Single-residue replacements in a minibinder directed at a bacterial PARG domain protein

The target was a microbial-type PARG catalytic domain-containing protein from bacteria.

Target sequence: MKDRREINIEVFEDTMKHYKSNPTLKAAVSNSVANQKFTAADETVELPQCAGYTPTVTVSGKRSLEAAVEYTKQGMKTCVLNFASASNPGGGVTLGASAQEESICRCSTLYPCLNTGDMWSCFYTPHRQAENPLYNNDCIYTPDVYVIKSDTSIPKLLPESEWQKVNIITCAAPNLRHKPSNSMNPGAGDKRADINDKELAQLLTSRIRRIFEIAAANGNEALILGAFGCGAFKNPPIVVAKVFAEQLQAFGGCFKAIEFAVFHTERETGNYNAFKAAIR

Starting sequence of the 63-residue minibinder: SLKFLRAKLKELLEAKRILEEELEKQPPGSPIAKIIRKMIKDVQQQIYEAFDEINKYIFNNFS

All structures and outcomes described here were predicted by computation, and none was measured in an experiment.

The first variant carried Phe51Val, in the second helix of the binder, and was predicted to diminish binding severely relative to the starting design. Phe51 had rested against Asn88, Leu95 and Pro186 of the target, whereas the valine variant could not be placed on the target reliably. A short, branched side chain probably could not span the space that the aromatic ring had filled between these residues. The starting design remained the running best.

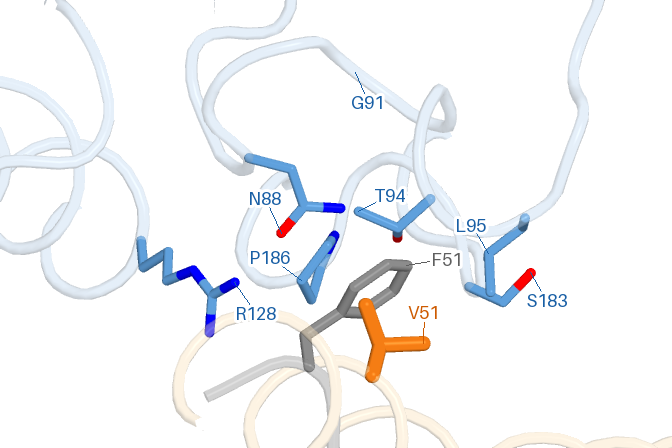
Phe51Val is shown with the old side chain in gray, the new one in orange and target residues, including Asn88, Leu95 and Pro186, in blue. In every panel, a dashed line is a polar contact in that particular model; a bond that most other predictions lack is treated as absent in the text.

Leu2Glu, near the start of the binder's first helix, was also predicted to diminish binding greatly and was discarded. Leu2 had only grazed target Glu13, and no dependable complex was obtained with glutamate. Losing so light a contact seemed insufficient to explain the result, and repulsion between the new carboxylate and that of Glu13 was a plausible cause.

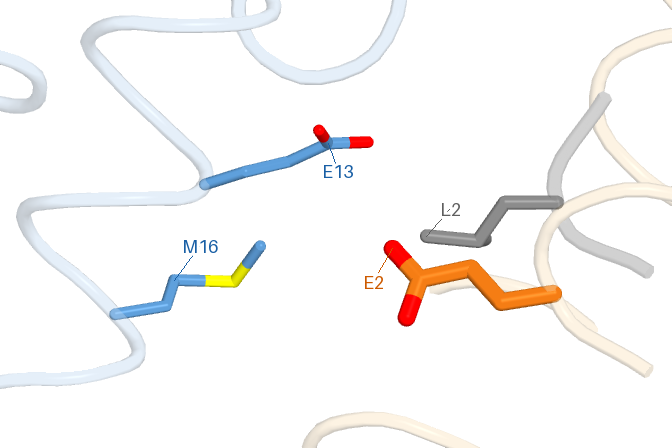
Leu2Glu is shown beside target Glu13 and Met16.

The replacement Tyr48Leu, in the second helix, was predicted to boost binding. The tyrosine had lain against target Arg128 and Gly187 and formed a hydrogen bond to the Gly187 backbone. Leucine kept the contact with Arg128 and met target Pro186 in place of Gly187. Elsewhere, binder Leu2 settled against target Glu13, and binder Lys16 lost its hydrogen bond to target Ser181. A compact nonpolar side chain may have suited the proline ring well enough to outweigh the lost hydrogen bonds. This variant became the running best.

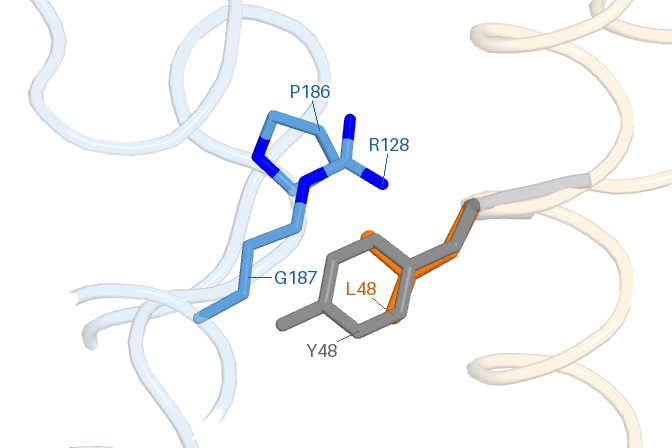
Tyr48Leu is shown with target Arg128, Pro186 and Gly187.

On that background, Phe51Tyr diminished predicted binding and was not retained. Tyrosine preserved the ring's contacts with target Asn88, Leu95 and Pro186 and also reached target Ser183, forming a hydrogen bond to its backbone. Binder Glu20, which lay against target Lys179 in the running best, lost that packing. The contacts did not clearly account for the decline, although the cost of burying a hydroxyl in a site suited to a plain ring may have exceeded the return from the new bond.

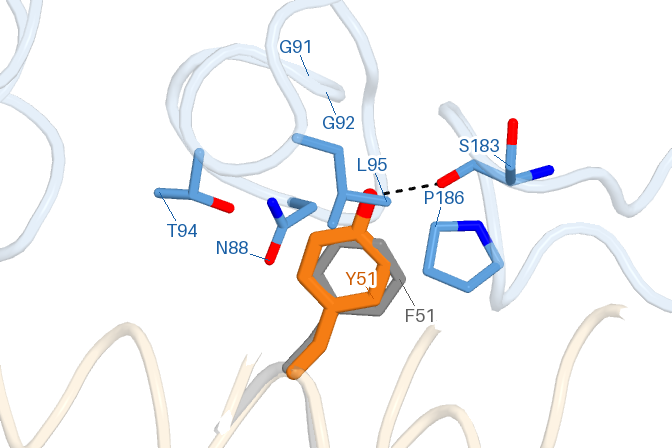
Phe51Tyr is shown among target residues including Asn88, Leu95, Ser183 and Pro186.

Arg6Gln, in the first helix, left predicted binding essentially unchanged. Arginine had extended along target Ile9 and Leu95 and formed a salt bridge with target Glu13. Glutamine gave up these interactions and formed a hydrogen bond to the backbone of target Thr94, which may have compensated. The salt bridge therefore appeared dispensable in this variant, but the running best kept Arg6.

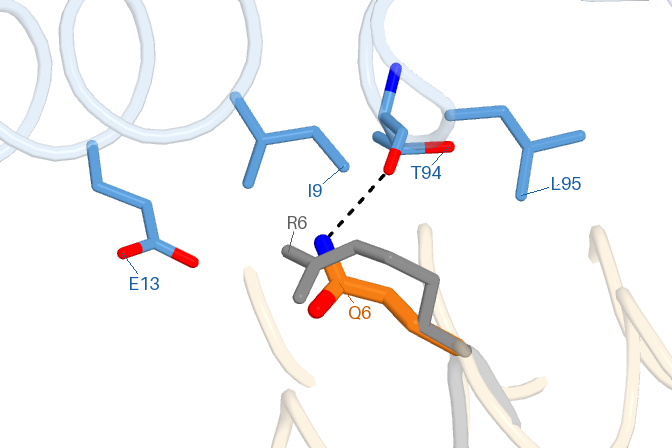
Arg6Gln is shown with target Ile9, Glu13, Thr94 and Leu95.

With Asp52Asn, in the second helix, binding was again predicted to stay about the same. The salt bridge from aspartate to target Arg128 became a hydrogen bond from the similarly sized neutral amide, and binder Glu20 ceased to rest against target Lys179. This suggested that a polar partner for Arg128 was sufficient, with or without a charge. The replacement was not carried forward.

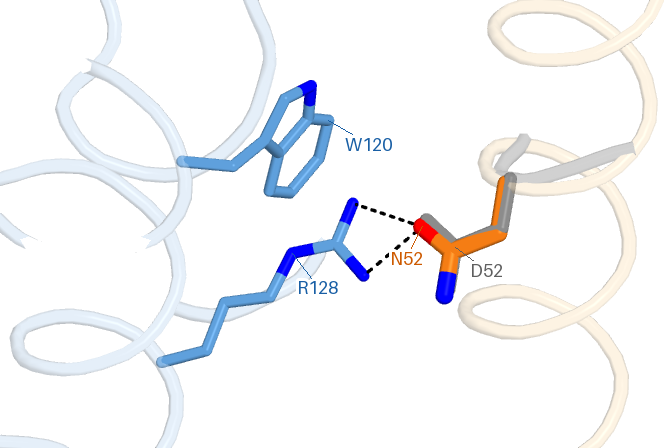
Asp52Asn is shown near target Trp120 and Arg128.

Asn55Arg, one turn farther along the same helix, was predicted to diminish binding sharply. In the running best, Asn55 formed hydrogen bonds with target Asn88 and Tyr111, bonded through its backbone to target Asn115, and lay against target Trp120. The arginine variant gave no trustworthy bound arrangement. Its long, charged side chain probably could not fit where the small amide had met closely spaced polar partners. Asn55 was kept.

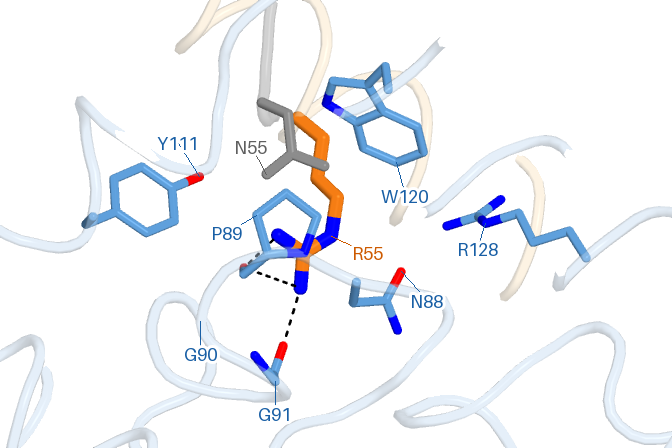
Asn55Arg is shown among target residues including Asn88, Tyr111 and Trp120.

At the binder's C-terminus, just beyond the second helix, Ser63Gln was predicted to boost binding. Serine had made no persistent contact with the target. Glutamine lay against target Pro112 and formed hydrogen bonds to the backbones of Pro112 and target Asn115, as well as to the Asn115 side chain. Its greater reach, with an amide able both to donate and to accept hydrogen bonds, probably allowed an idle terminus to become an anchor. The variant, carrying both Tyr48Leu and Ser63Gln, became the running best.

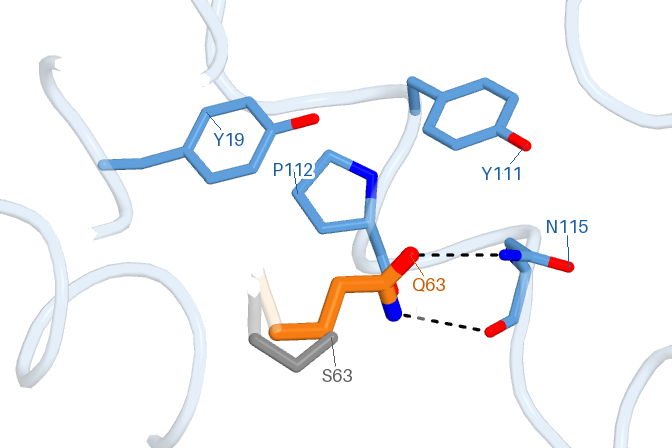
Ser63Gln is shown with target Tyr19, Tyr111, Pro112 and Asn115.

Phe62Tyr, at the end of the second helix, made no appreciable difference to predicted binding. Both rings lay against target Met16 and Lys20. Tyrosine also touched target Lys17, while the packing between binder Glu20 and target Lys179 was lost. The hydroxyl may have been tolerated because flexible lysine side chains left it access to water. The running best retained phenylalanine.

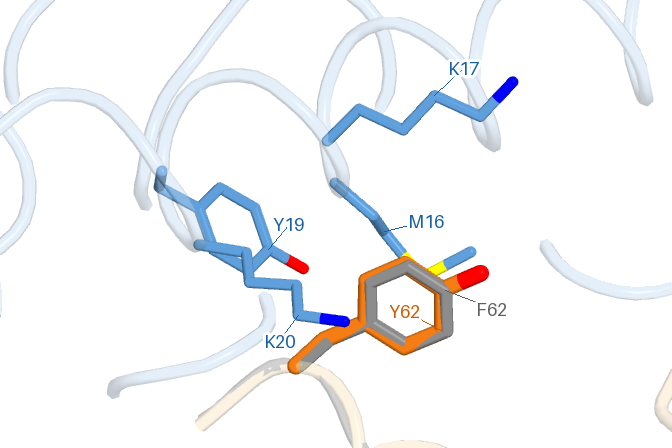
Phe62Tyr is shown beside target Met16, Lys17, Tyr19 and Lys20.

The next variant, Arg6Lys in the first helix, was predicted to diminish binding greatly and was set aside. Arginine had contacted target Ile9, Leu95 and Glu13, but with lysine the binder had no well-defined position on the target. Because neutral glutamine had been tolerated earlier, positive charge did not explain the pattern. Arginine and glutamine both end in planar hydrogen-bonding groups, which lysine lacks, although the contacts could not establish this as the cause.

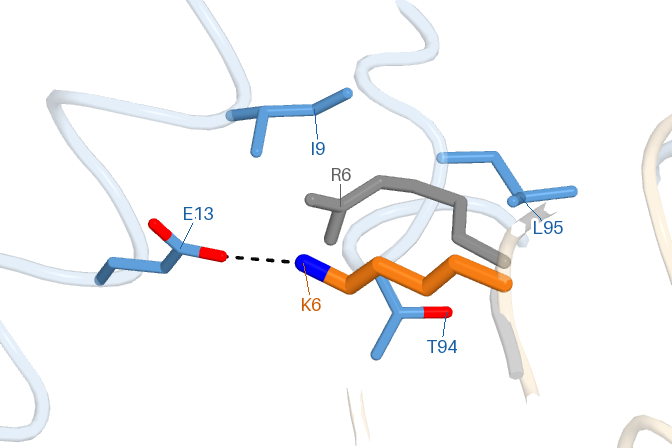
Arg6Lys is shown with target Ile9, Glu13, Thr94 and Leu95.

Asn55Ile, in the second helix, strongly diminished predicted binding and was likewise dropped. The complex could not be modelled with confidence. Isoleucine is close to asparagine in size, but its branched hydrocarbon side chain cannot form the hydrogen bonds to target Asn88 and Tyr111. Together with the arginine variant, this suggested that the site required a side chain that was both compact and polar.

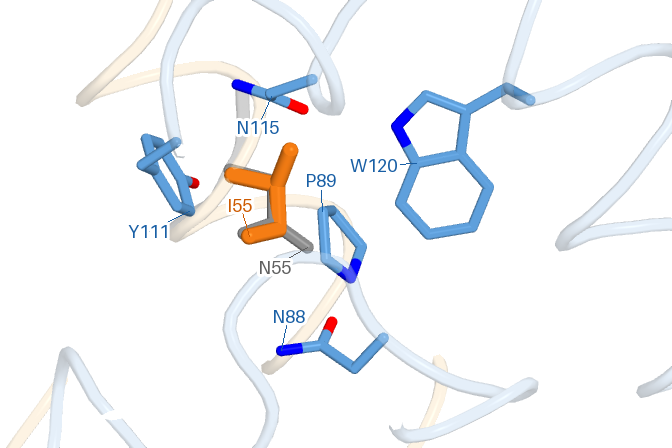
Asn55Ile is shown laid onto the earlier design's pose, with target residues including Asn88, Tyr111, Asn115 and Trp120.

For Gln44Glu, in the second helix, the prediction was of little change in binding. Glutamine had formed a hydrogen bond to the backbone of target Pro186, whereas glutamate, lacking the amide donor, only brushed target Ser181. Binder Leu48 gained contact with target Gly187, and binder Glu20 lost its packing against target Lys179. The hydrogen bond apparently contributed little, or its loss was offset. Gln44 stayed in the running best.

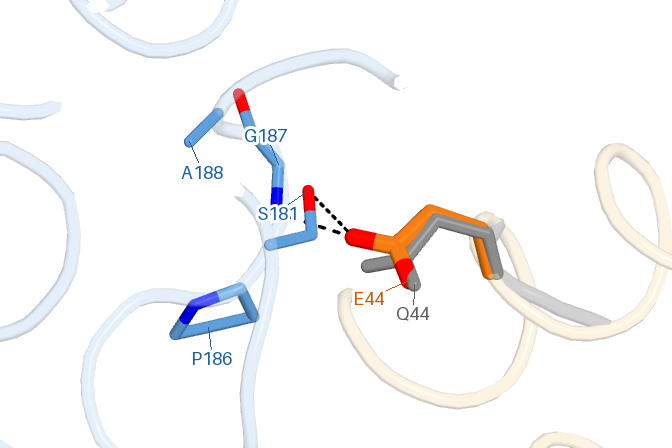
Gln44Glu is shown with target Ser181, Pro186, Gly187 and Ala188.

Glu20Asp, in the first helix, was predicted neither to boost nor to diminish binding appreciably. Glutamate had lain alongside target Lys179 and formed a salt bridge with it, but aspartate, shorter by one methylene group, scarcely reached the lysine. The pairing was thus probably a minor one, as is common for salt bridges exposed to water. The replacement was not adopted.

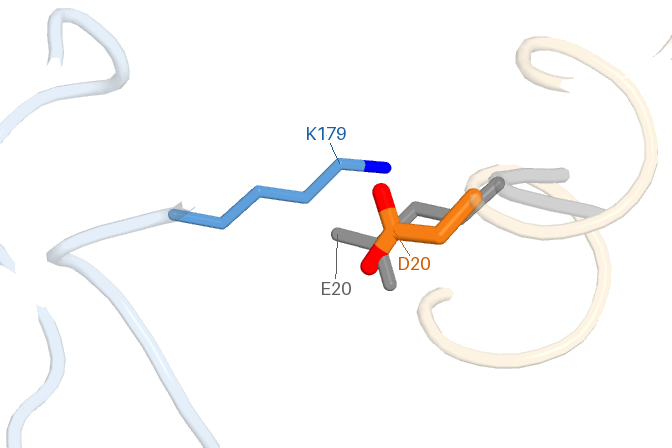
Glu20Asp is shown beside target Lys179.

Phe51Arg, in the second helix, was predicted to diminish binding severely, and the running best was left as it stood. No reliable complex emerged once the ring between target Asn88, Leu95 and Pro186 had been replaced. Arginine had ample length, but it would presumably have brought a charge against the nonpolar leucine and proline. Taken with the valine and tyrosine variants, the result pointed to a need for both bulk and nonpolar character at this position.

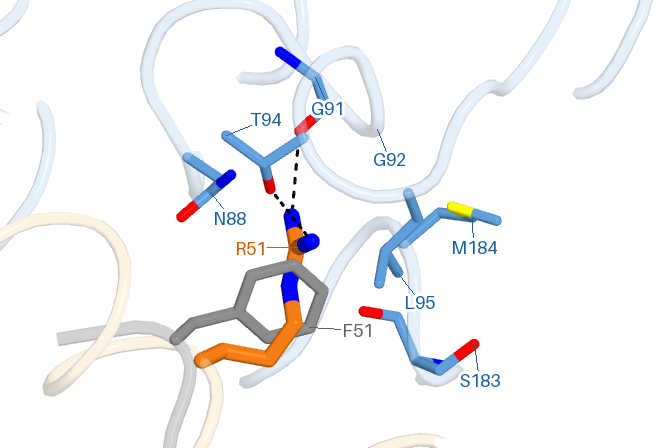
Phe51Arg is shown among target residues including Asn88, Thr94, Leu95 and Ser183.

The best design overall carried Tyr48Leu and Ser63Gln. Together these replacements were predicted to boost binding greatly over the starting design, and the interface was modelled with confidence.

Final sequence: SLKFLRAKLKELLEAKRILEEELEKQPPGSPIAKIIRKMIKDVQQQILEAFDEINKYIFNNFQ

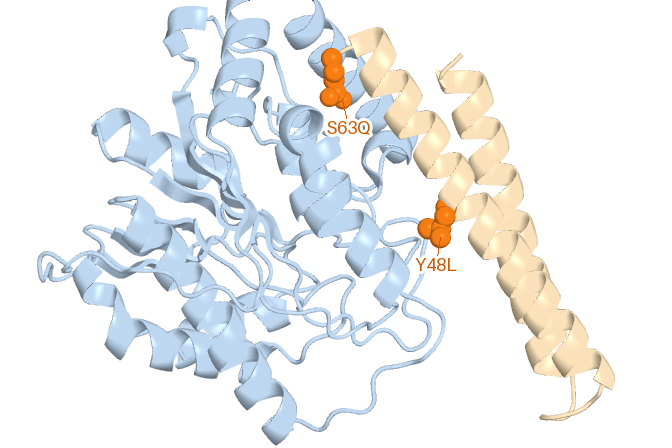
The whole final complex is shown with the target in pale blue, the binder in pale orange and the side chains introduced by Tyr48Leu and Ser63Gln as orange spheres.

The predictions favored an interface carried mainly by the binder's second helix and C-terminus. Position 51 called for a large nonpolar ring against target Asn88, Leu95 and Pro186, and position 55 for a small amide bonded to target Asn88 and Tyr111. Leucine was preferred to tyrosine at position 48, beside target Arg128 and Pro186, and glutamine to serine at position 63, where it reached target Pro112 and Asn115. Binder positions 20, 44, 52 and 62 each accepted a conservative replacement without clear gain, and position 6 accepted either arginine or glutamine. The predictions argued against a small, charged or hydroxyl-bearing side chain at position 51, a long charged or a nonpolar one at position 55, lysine at position 6, and an acidic residue at position 2, next to target Glu13.